# Designing a minibinder for a Terriglobia protein adenylyltransferase

An asparagine stands out among the alanines on one helix of the target, a protein adenylyltransferase from a Terriglobia bacterium. The starting minibinder lays two helices against this surface. Every structure and binding outcome here is computed, not measured.

Target sequence: MPESSDPYTYPGTDVLRNVLDIRDAGQLAAFEANATAARLIELDERPLVGQFDVTHLKSIHQHIFQDVYQWAGELRTVNISKGGHLFGVAAFIGPALQEVLRKLSEEHHLRALDARRFATRAGHYMSEINAIHPFRDGNGRTQREFTRELAVQAGFVIDWSRVAREQMTAASMESFKTGDSSEMAALIRLSMR

Starting binder: TRKERIIELFLQKLKWSADDDDDDTDKIYKFAVETLKDFFKKIDDDDDDDDIVEIFNELRPKF

Computed backbone of the complex, before any changes:
């Protein structure tokens, strides 16, 4: 965007506006990493109760990022892109998420599937949510926690430390660019204990 | 123990969030201990800060 008018960043920078008014990118990254790690531990101990709908996804983001961003839990209001590909158009994020998560509900939240089939279907939904990219930041952590909670309800344990961050980034980009979520499914299967 | 498990999980979460460029890990380390102290205060844990620091230092090299 020319002359950046992105309301999420401090003028002339790529630094996200934040609760502590941190203007240094390295300091913000360190603060964000530690604050969100603490909130993710809380969810590991006590997952959020919900119906795996849009409200549930937003509540996960809010919980994880509540100490960092005033907009935690809010769907973004600007368009964003990666690698020349536009993520979901901001005006349609709500309806698009509703449709994806309605289909998840129709699939009984992936209950009663074996591990391989669960990973395949979870990879599909994780990739669909990723293509929408509903938040200005924190989509990856929110998607991983949503998927982990879904797995717990389905009788599986996901351990994301079994997957390298670079592998997840590559799988996410492939599904975003091509629509092929098979690598995402493979990584989910690898993460399952 | 529960405290040890929590600190271990924190380090796992932090590793996933950390930048691959780790030239300034001292900053992250300082925030990590402070964050853990606040976390345990919120869950009303009566154990003191010395246990947190000791456990963190024992576990950190594994991550």
């Amino acid at each position: 965007m020319p002359e950046s008018s992105d309301p999420y960043t401090y003028p002339g920078t790529d630094v996200l506006r934040n609760v502590l008014d941190i203007r240094d990118a390295g300091q913000l990254a360190a603060f964000e990493a530690n604050a969100t790690a603490a909130r993710l531990i809380e969810l590991d101990e006590r997952p959020l109760v919900g119906q795996f709908d849009v409200t549930h996804l937003k509540s996960i983001h809010q919980h994880i990022f509540q100490d960092v961003y005033q907009w935690a839990g809010e769907l973004r209001t600007v368009n964003i892109s990666k690698g020349g590909h536009l993520f979901g158009v901001a005006a349609f994020i709500g309806p698009a998420l509703q449709e994806v998560l309605r289909k998840l509900s129709e699939e009984h939240h992936l209950r009663a599937l074996d591990a391989r089939r669960f990973a395949t279907r979870a990879g599909h939904y994780m990739s669909e949510i990723n293509a929408i990219h509903p938040f200005r930041d924190g989509n990856g952590r929110t998607q991983r926690e949503f998927t982990r909670e879904l797995a717990v309800q389905a009788g599986f344990v996901i351990d994301w430390s079994r997957v390298a961050r670079e592998q997840m980034t590559a799988a996410s980009m492939e599904s975003f660019k091509t629509g092929d979520s098979s690598e995402m499914a493979a990584l989910i299967r690898l993460s399952m204990r | 123990t529960r405290k040890e498990r929590i600190i271990e999980l924190f380090l796992q979460k932090l590793k996933w969030s950390a930048d691959d460029d780790d030239d300034d890990t001292d900053k992250i380390y300082k925030f990590a201990v402070e964050t853990l102290k606040d976390f345990f205060k919120k869950i009303d844990d009566d154990d003191d800060d010395d246990d947190i620091v000791e456990i963190f230092n024992e576990l950190r090299p594994k991550f």

That asparagine, target N34, meets F10 and L14 from the binder's first helix and A32 and T35 from its second. Each trial mutates the template, meaning the best binder so far.

## Trial 1

What does F10V do to predicted affinity?

Result: Predicted affinity decreases, and the template stays. The binder's F10 ring lies across target N34, A37, A38 and I41, whereas the valine variant cannot be placed reliably. Valine is probably too short to cover that stretch.

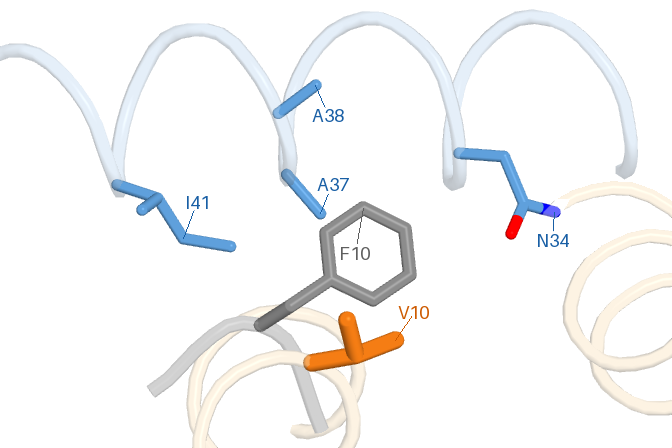
F10V is shown beside target N34, A37, A38 and I41, with the old side chain gray, the new one orange and target residues blue. Throughout, dashed lines are the polar contacts of just the one model drawn; a bond that most other predictions lack is treated as absent in the text.

## Trial 2

How do L14R and S17D fare together?

Result: They bring a large predicted loss and are dropped. In the template's first helix, L14 contacts target A33 and N34, and S17 rests against A33. No dependable binding mode remains, perhaps because charged groups are costly to bury against this uncharged patch. Either mutation could be responsible.

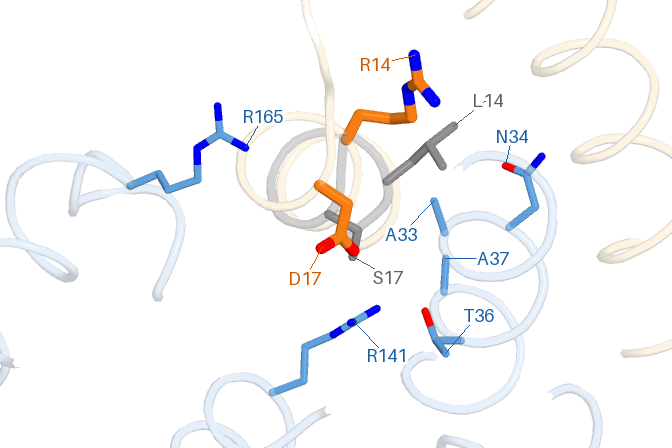
L14R and S17D appear with target A33, N34, T36, A37, R141 and R165.

## Trial 3

What follows from A32I, in the second helix?

Result: Predicted affinity decreases sharply, so alanine stays. Binder A32 makes a backbone hydrogen bond to target N34, while the variant has no trustworthy placement. Isoleucine offers the same backbone groups, so its bulk presumably prevents the helices from approaching closely.

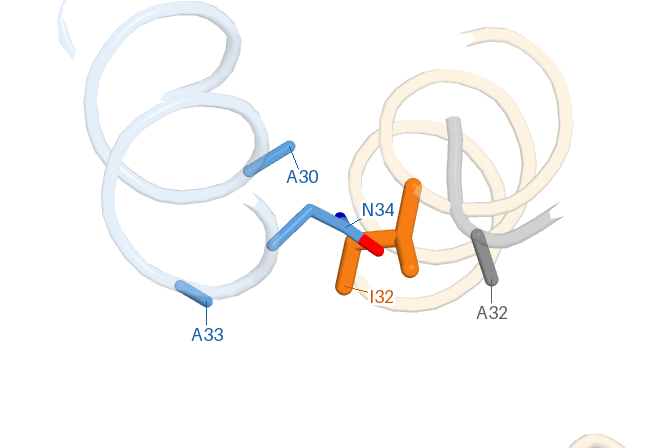
A32I is laid onto the template's pose near target A30, A33 and N34.

## Trial 4

Does pairing F10H with I28Q change predicted binding?

Result: The pair gives a predicted loss and is set aside. Binder F10 covers the target helix from N34 to I41, and binder I28 meets target A30. The variant's position is uncertain. Both mutations add polarity against largely nonpolar surface, a plausible cost that cannot be divided between them.

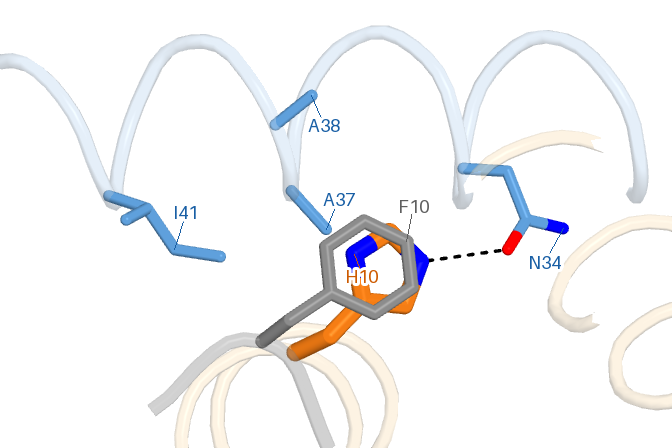
F10H is drawn with target N34, A37, A38 and I41.

## Trial 5

What happens when A32S accompanies F10V?

Result: The predicted loss is large, and the template is unchanged. Both original residues contact target N34, and the variant finds no convincing fit. Since F10V alone costs less, A32S appears to add damage. Even serine may be too large or polar for that spot.

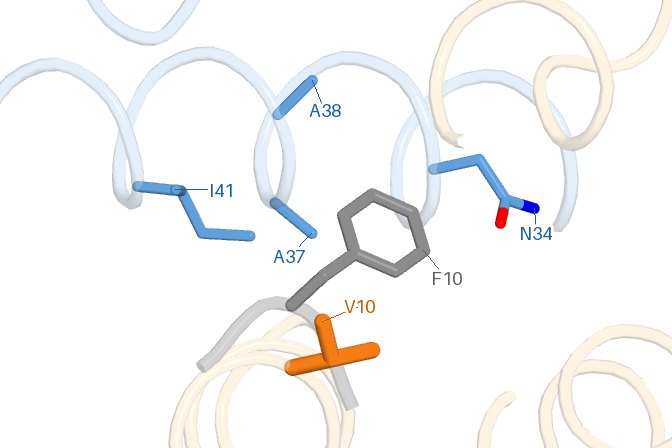
Target N34, A37, A38 and I41 frame the F10V mutation.

## Trial 6

How does the binder respond to K27Y and T35S?

Result: Predicted affinity is essentially unchanged, and neither is adopted. Binder K27 only grazes target G26, Q27 and A30, whereas tyrosine settles against them. Serine preserves position 35's contact with target N34. Elsewhere, binder W16 loses contact with target W160, and binder D20 is no longer near target E166. These changes may offset one another.

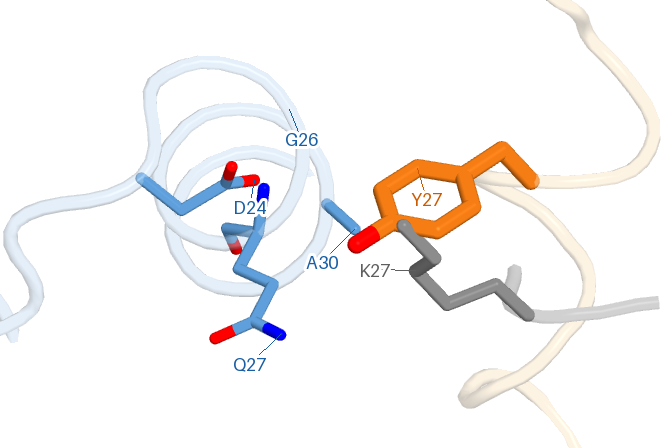
K27Y appears alongside target D24, G26, Q27 and A30.

## Trial 7

What is the effect of R2K with F10I?

Result: Predicted affinity decreases, so both are discarded. Binder R2 merely brushes target E45, while F10 lies at the heart of the interface. The variant cannot be positioned with confidence. Isoleucine may be a poor substitute for a flat ring, although its effect is not isolated.

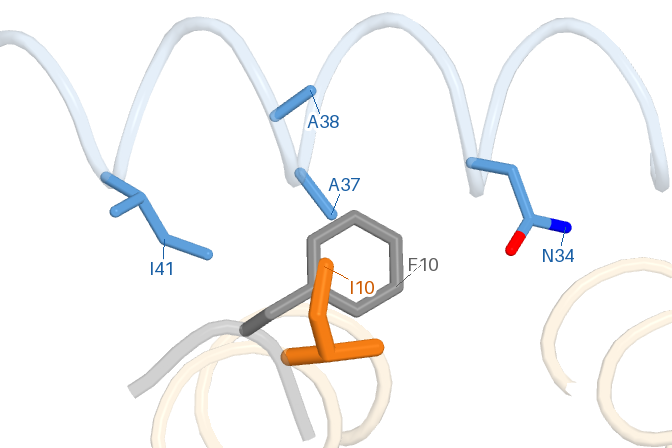
F10I is shown against target N34, A37, A38 and I41.

## Trial 8

Where do R2E, F10L and L14M take the design?

Result: They lead to a large predicted loss and are not kept. R2E places a negative charge near target E45, while the other two reshape the binder's hydrophobic face around target N34. Repulsion and poorer fit could both contribute, but there is no reliable model of the new contacts.

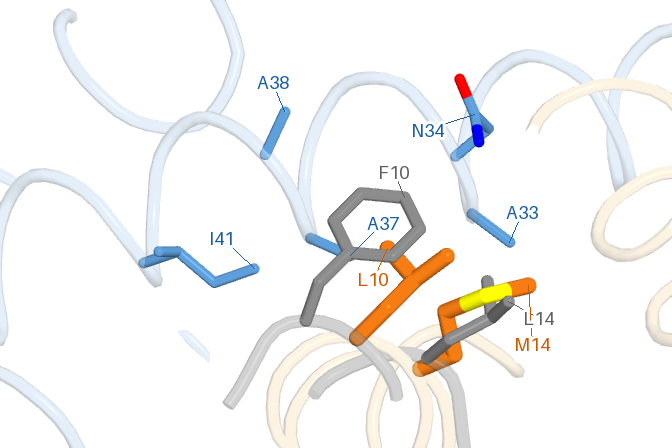
F10L and L14M are drawn with target A33, N34, A37, A38 and I41.

## Trial 9

What does D20N do in the loop after the first helix?

Result: Predicted affinity increases, and this variant becomes the template. Binder D20 forms a salt bridge with target R165 but also sits near the negatively charged target E166. Neutral asparagine gives up the bridge and only skims E166. Relief of charge repulsion may outweigh the lost pairing, especially in such an aspartate-rich stretch of the binder.

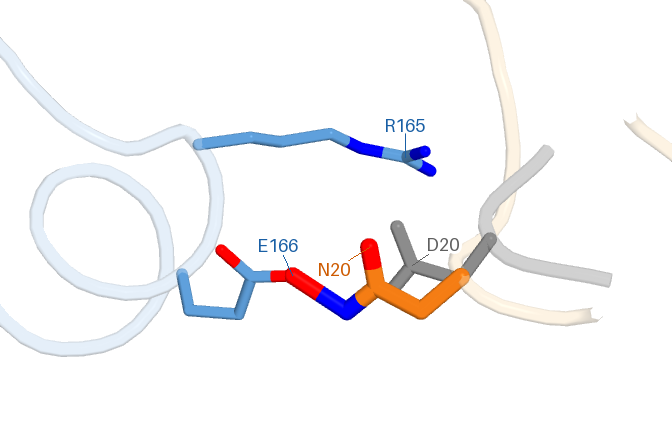
D20N is shown with target R165 and E166.

## Trial 10

How do K13V and F31L affect the template?

Result: Predicted affinity decreases steeply, and the pair is dropped. Binder K13 lies along target A37 and L40 and, in this template, forms a salt bridge with target D44. Binder F31 contacts target A30 and N34. The variant lacks a credible placement. Valine has neither lysine's reach nor its charge, which may matter, but F31L clouds the attribution.

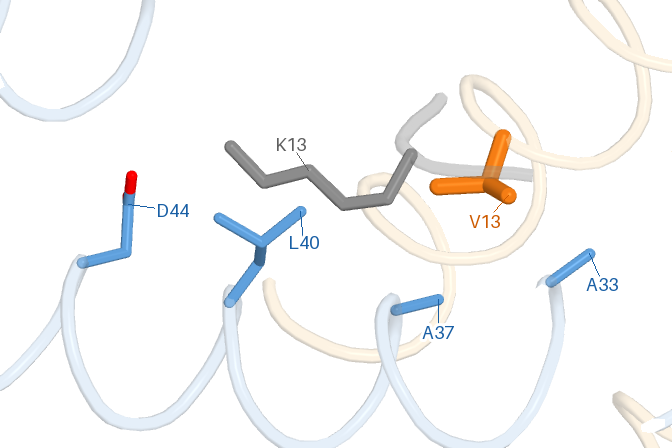
K13V is overlaid on the template's pose beside target A33, A37, L40 and D44.

## Trial 11

What comes of combining L14Q and T35S?

Result: A large predicted loss leaves the template in place. Binder L14 rests against target A33, N34 and A37, and binder T35 against N34; the variant's contacts are uncertain. T35S appears tolerated in trial 6, so suspicion falls on the polar glutamine at a hydrophobic position.

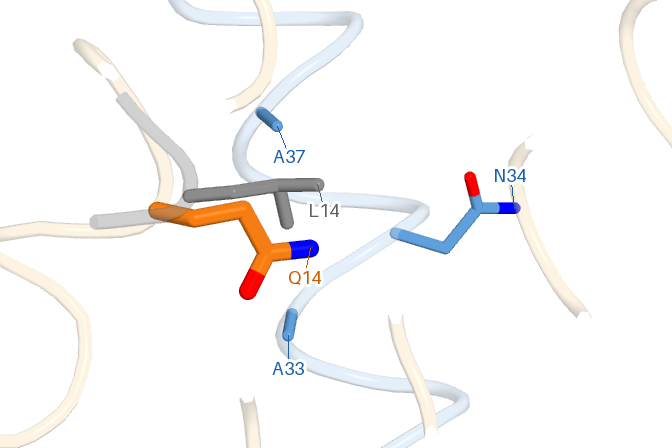
L14Q appears with target A33, N34 and A37.

## Trial 12

What is the outcome of K13H plus F39Y?

Result: The pair yields a predicted gain and joins the template. Histidine keeps the contacts with target A37 and L40 and replaces the salt bridge to D44 with a hydrogen bond. On the second helix, tyrosine leans on target I41 just as phenylalanine does. Both preserve existing roles, and the contacts do not reveal which supplies the gain.

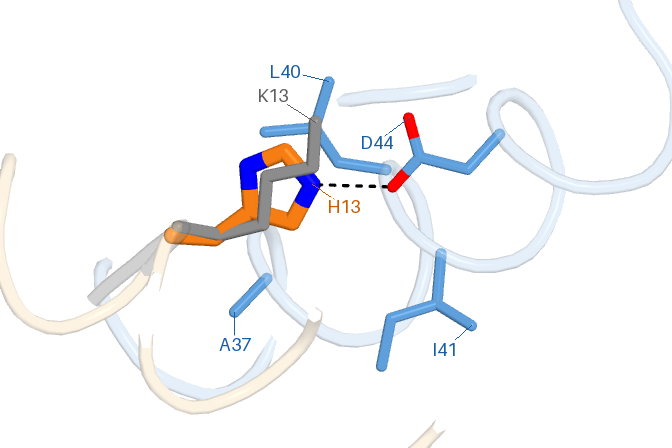
K13H is drawn among target A37, L40, I41 and D44.

## Trial 13

How do F10Y, D24E and Y39E perform together?

Result: Predicted affinity decreases greatly, so none is retained. Binder F10 and Y39 both contact target I41, while binder D24 just reaches target G26. No clear binding mode emerges for the variant. A hydroxyl may crowd position 10, and glutamate at 39 probably suits I41 poorly, but their effects are not separated.

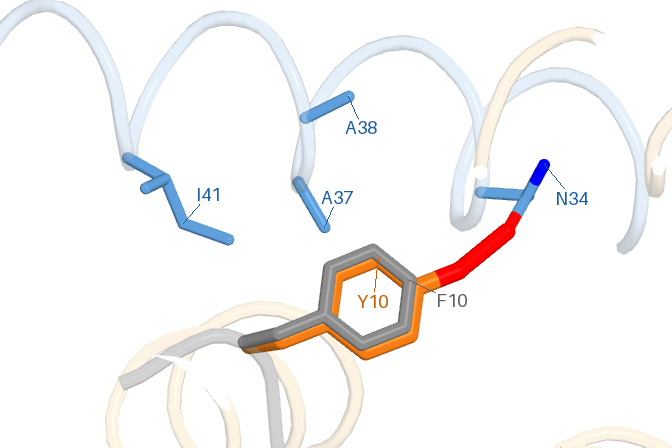
F10Y is displayed with target N34, A37, A38 and I41.

## Trial 14

What do D19T, T25N and D47I change?

Result: Predicted affinity increases, and all three enter the template. Binder D19, in the loop, lies against target R165 with a salt bridge and a backbone hydrogen bond, whereas threonine makes only glancing contact. Binder positions 25 and 47 have no lasting target contact before or after. The contacts do not explain this gain, though reducing the binder's negative charge might help.

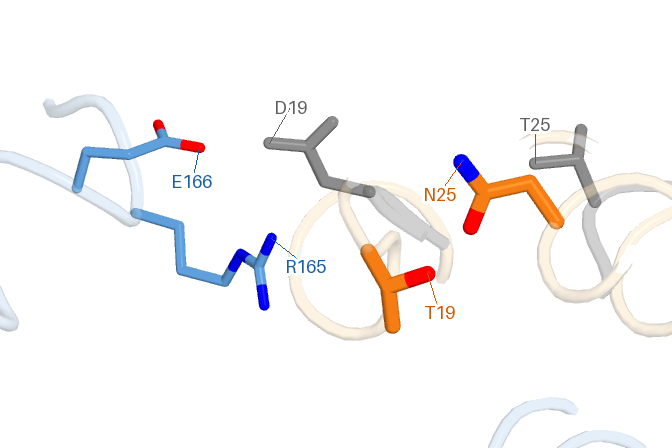
D19T and T25N are shown with target R165 and E166.

## Trial 15

What happens with D24I and F31L in the second helix?

Result: A predicted gain makes this variant the template. Binder D24 has no persistent contact here, while isoleucine lightly meets target G26 and A29. Binder F31 contacts target A30, and leucine reaches N34 as well. Either mutation could improve the fit. Leucine's acceptance points toward K13V as the problem in trial 10, although the backgrounds differ.

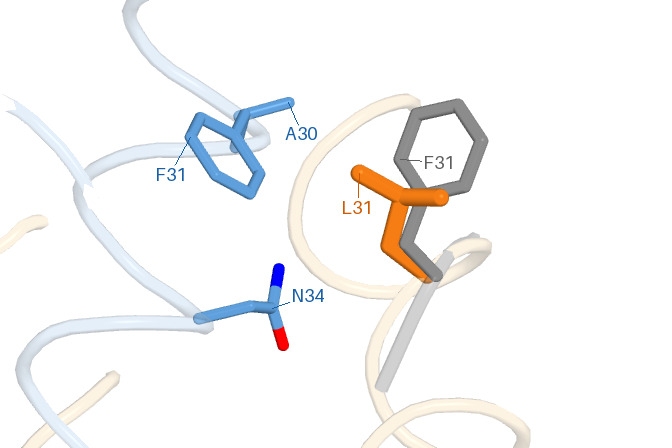
Binder F31L appears beside the target's A30, F31 and N34.

## What this target wants

The best design overall comes from trial 15 and carries K13H, D19T, D20N, D24I, T25N, F31L, F39Y and D47I. It shows a large predicted gain over the start, with a confidently modelled interface.

Final binder: TRKERIIELFLQHLKWSATNDDDINDKIYKLAVETLKDYFKKIDDDIDDDDIVEIFNELRPKF

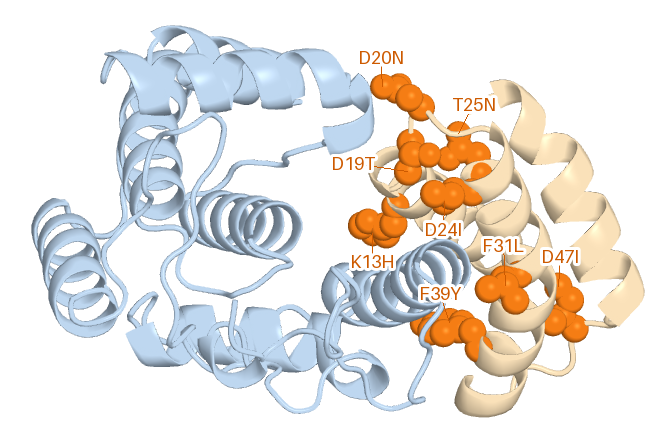
The final complex shows the target in pale blue and the binder in pale orange, with side chains that differ from the start as orange spheres.

The predictions favor a closely fitted hydrophobic face along the target helix from A30 to I41. Around target N34, they prefer phenylalanine at binder position 10, leucine at 14 and a small alanine at 32. Every variant altering these positions shows a predicted loss, though most carry other mutations too. Binder I28, L31 and an aromatic residue at 39 extend this face. Binder W16, never mutated, lies among target R144, W160, V163, R165 and M168.

At binder position 13, the predictions favor a side chain such as histidine that covers target A37 and L40 while offering D44 a polar partner. They also lean toward neutral residues at binder positions 19 and 20, even at the cost of salt bridges to target R165. They argue against added bulk at binder position 32, loss of the phenylalanine at 10, and charged or strongly polar replacements facing the target's alanines and I41.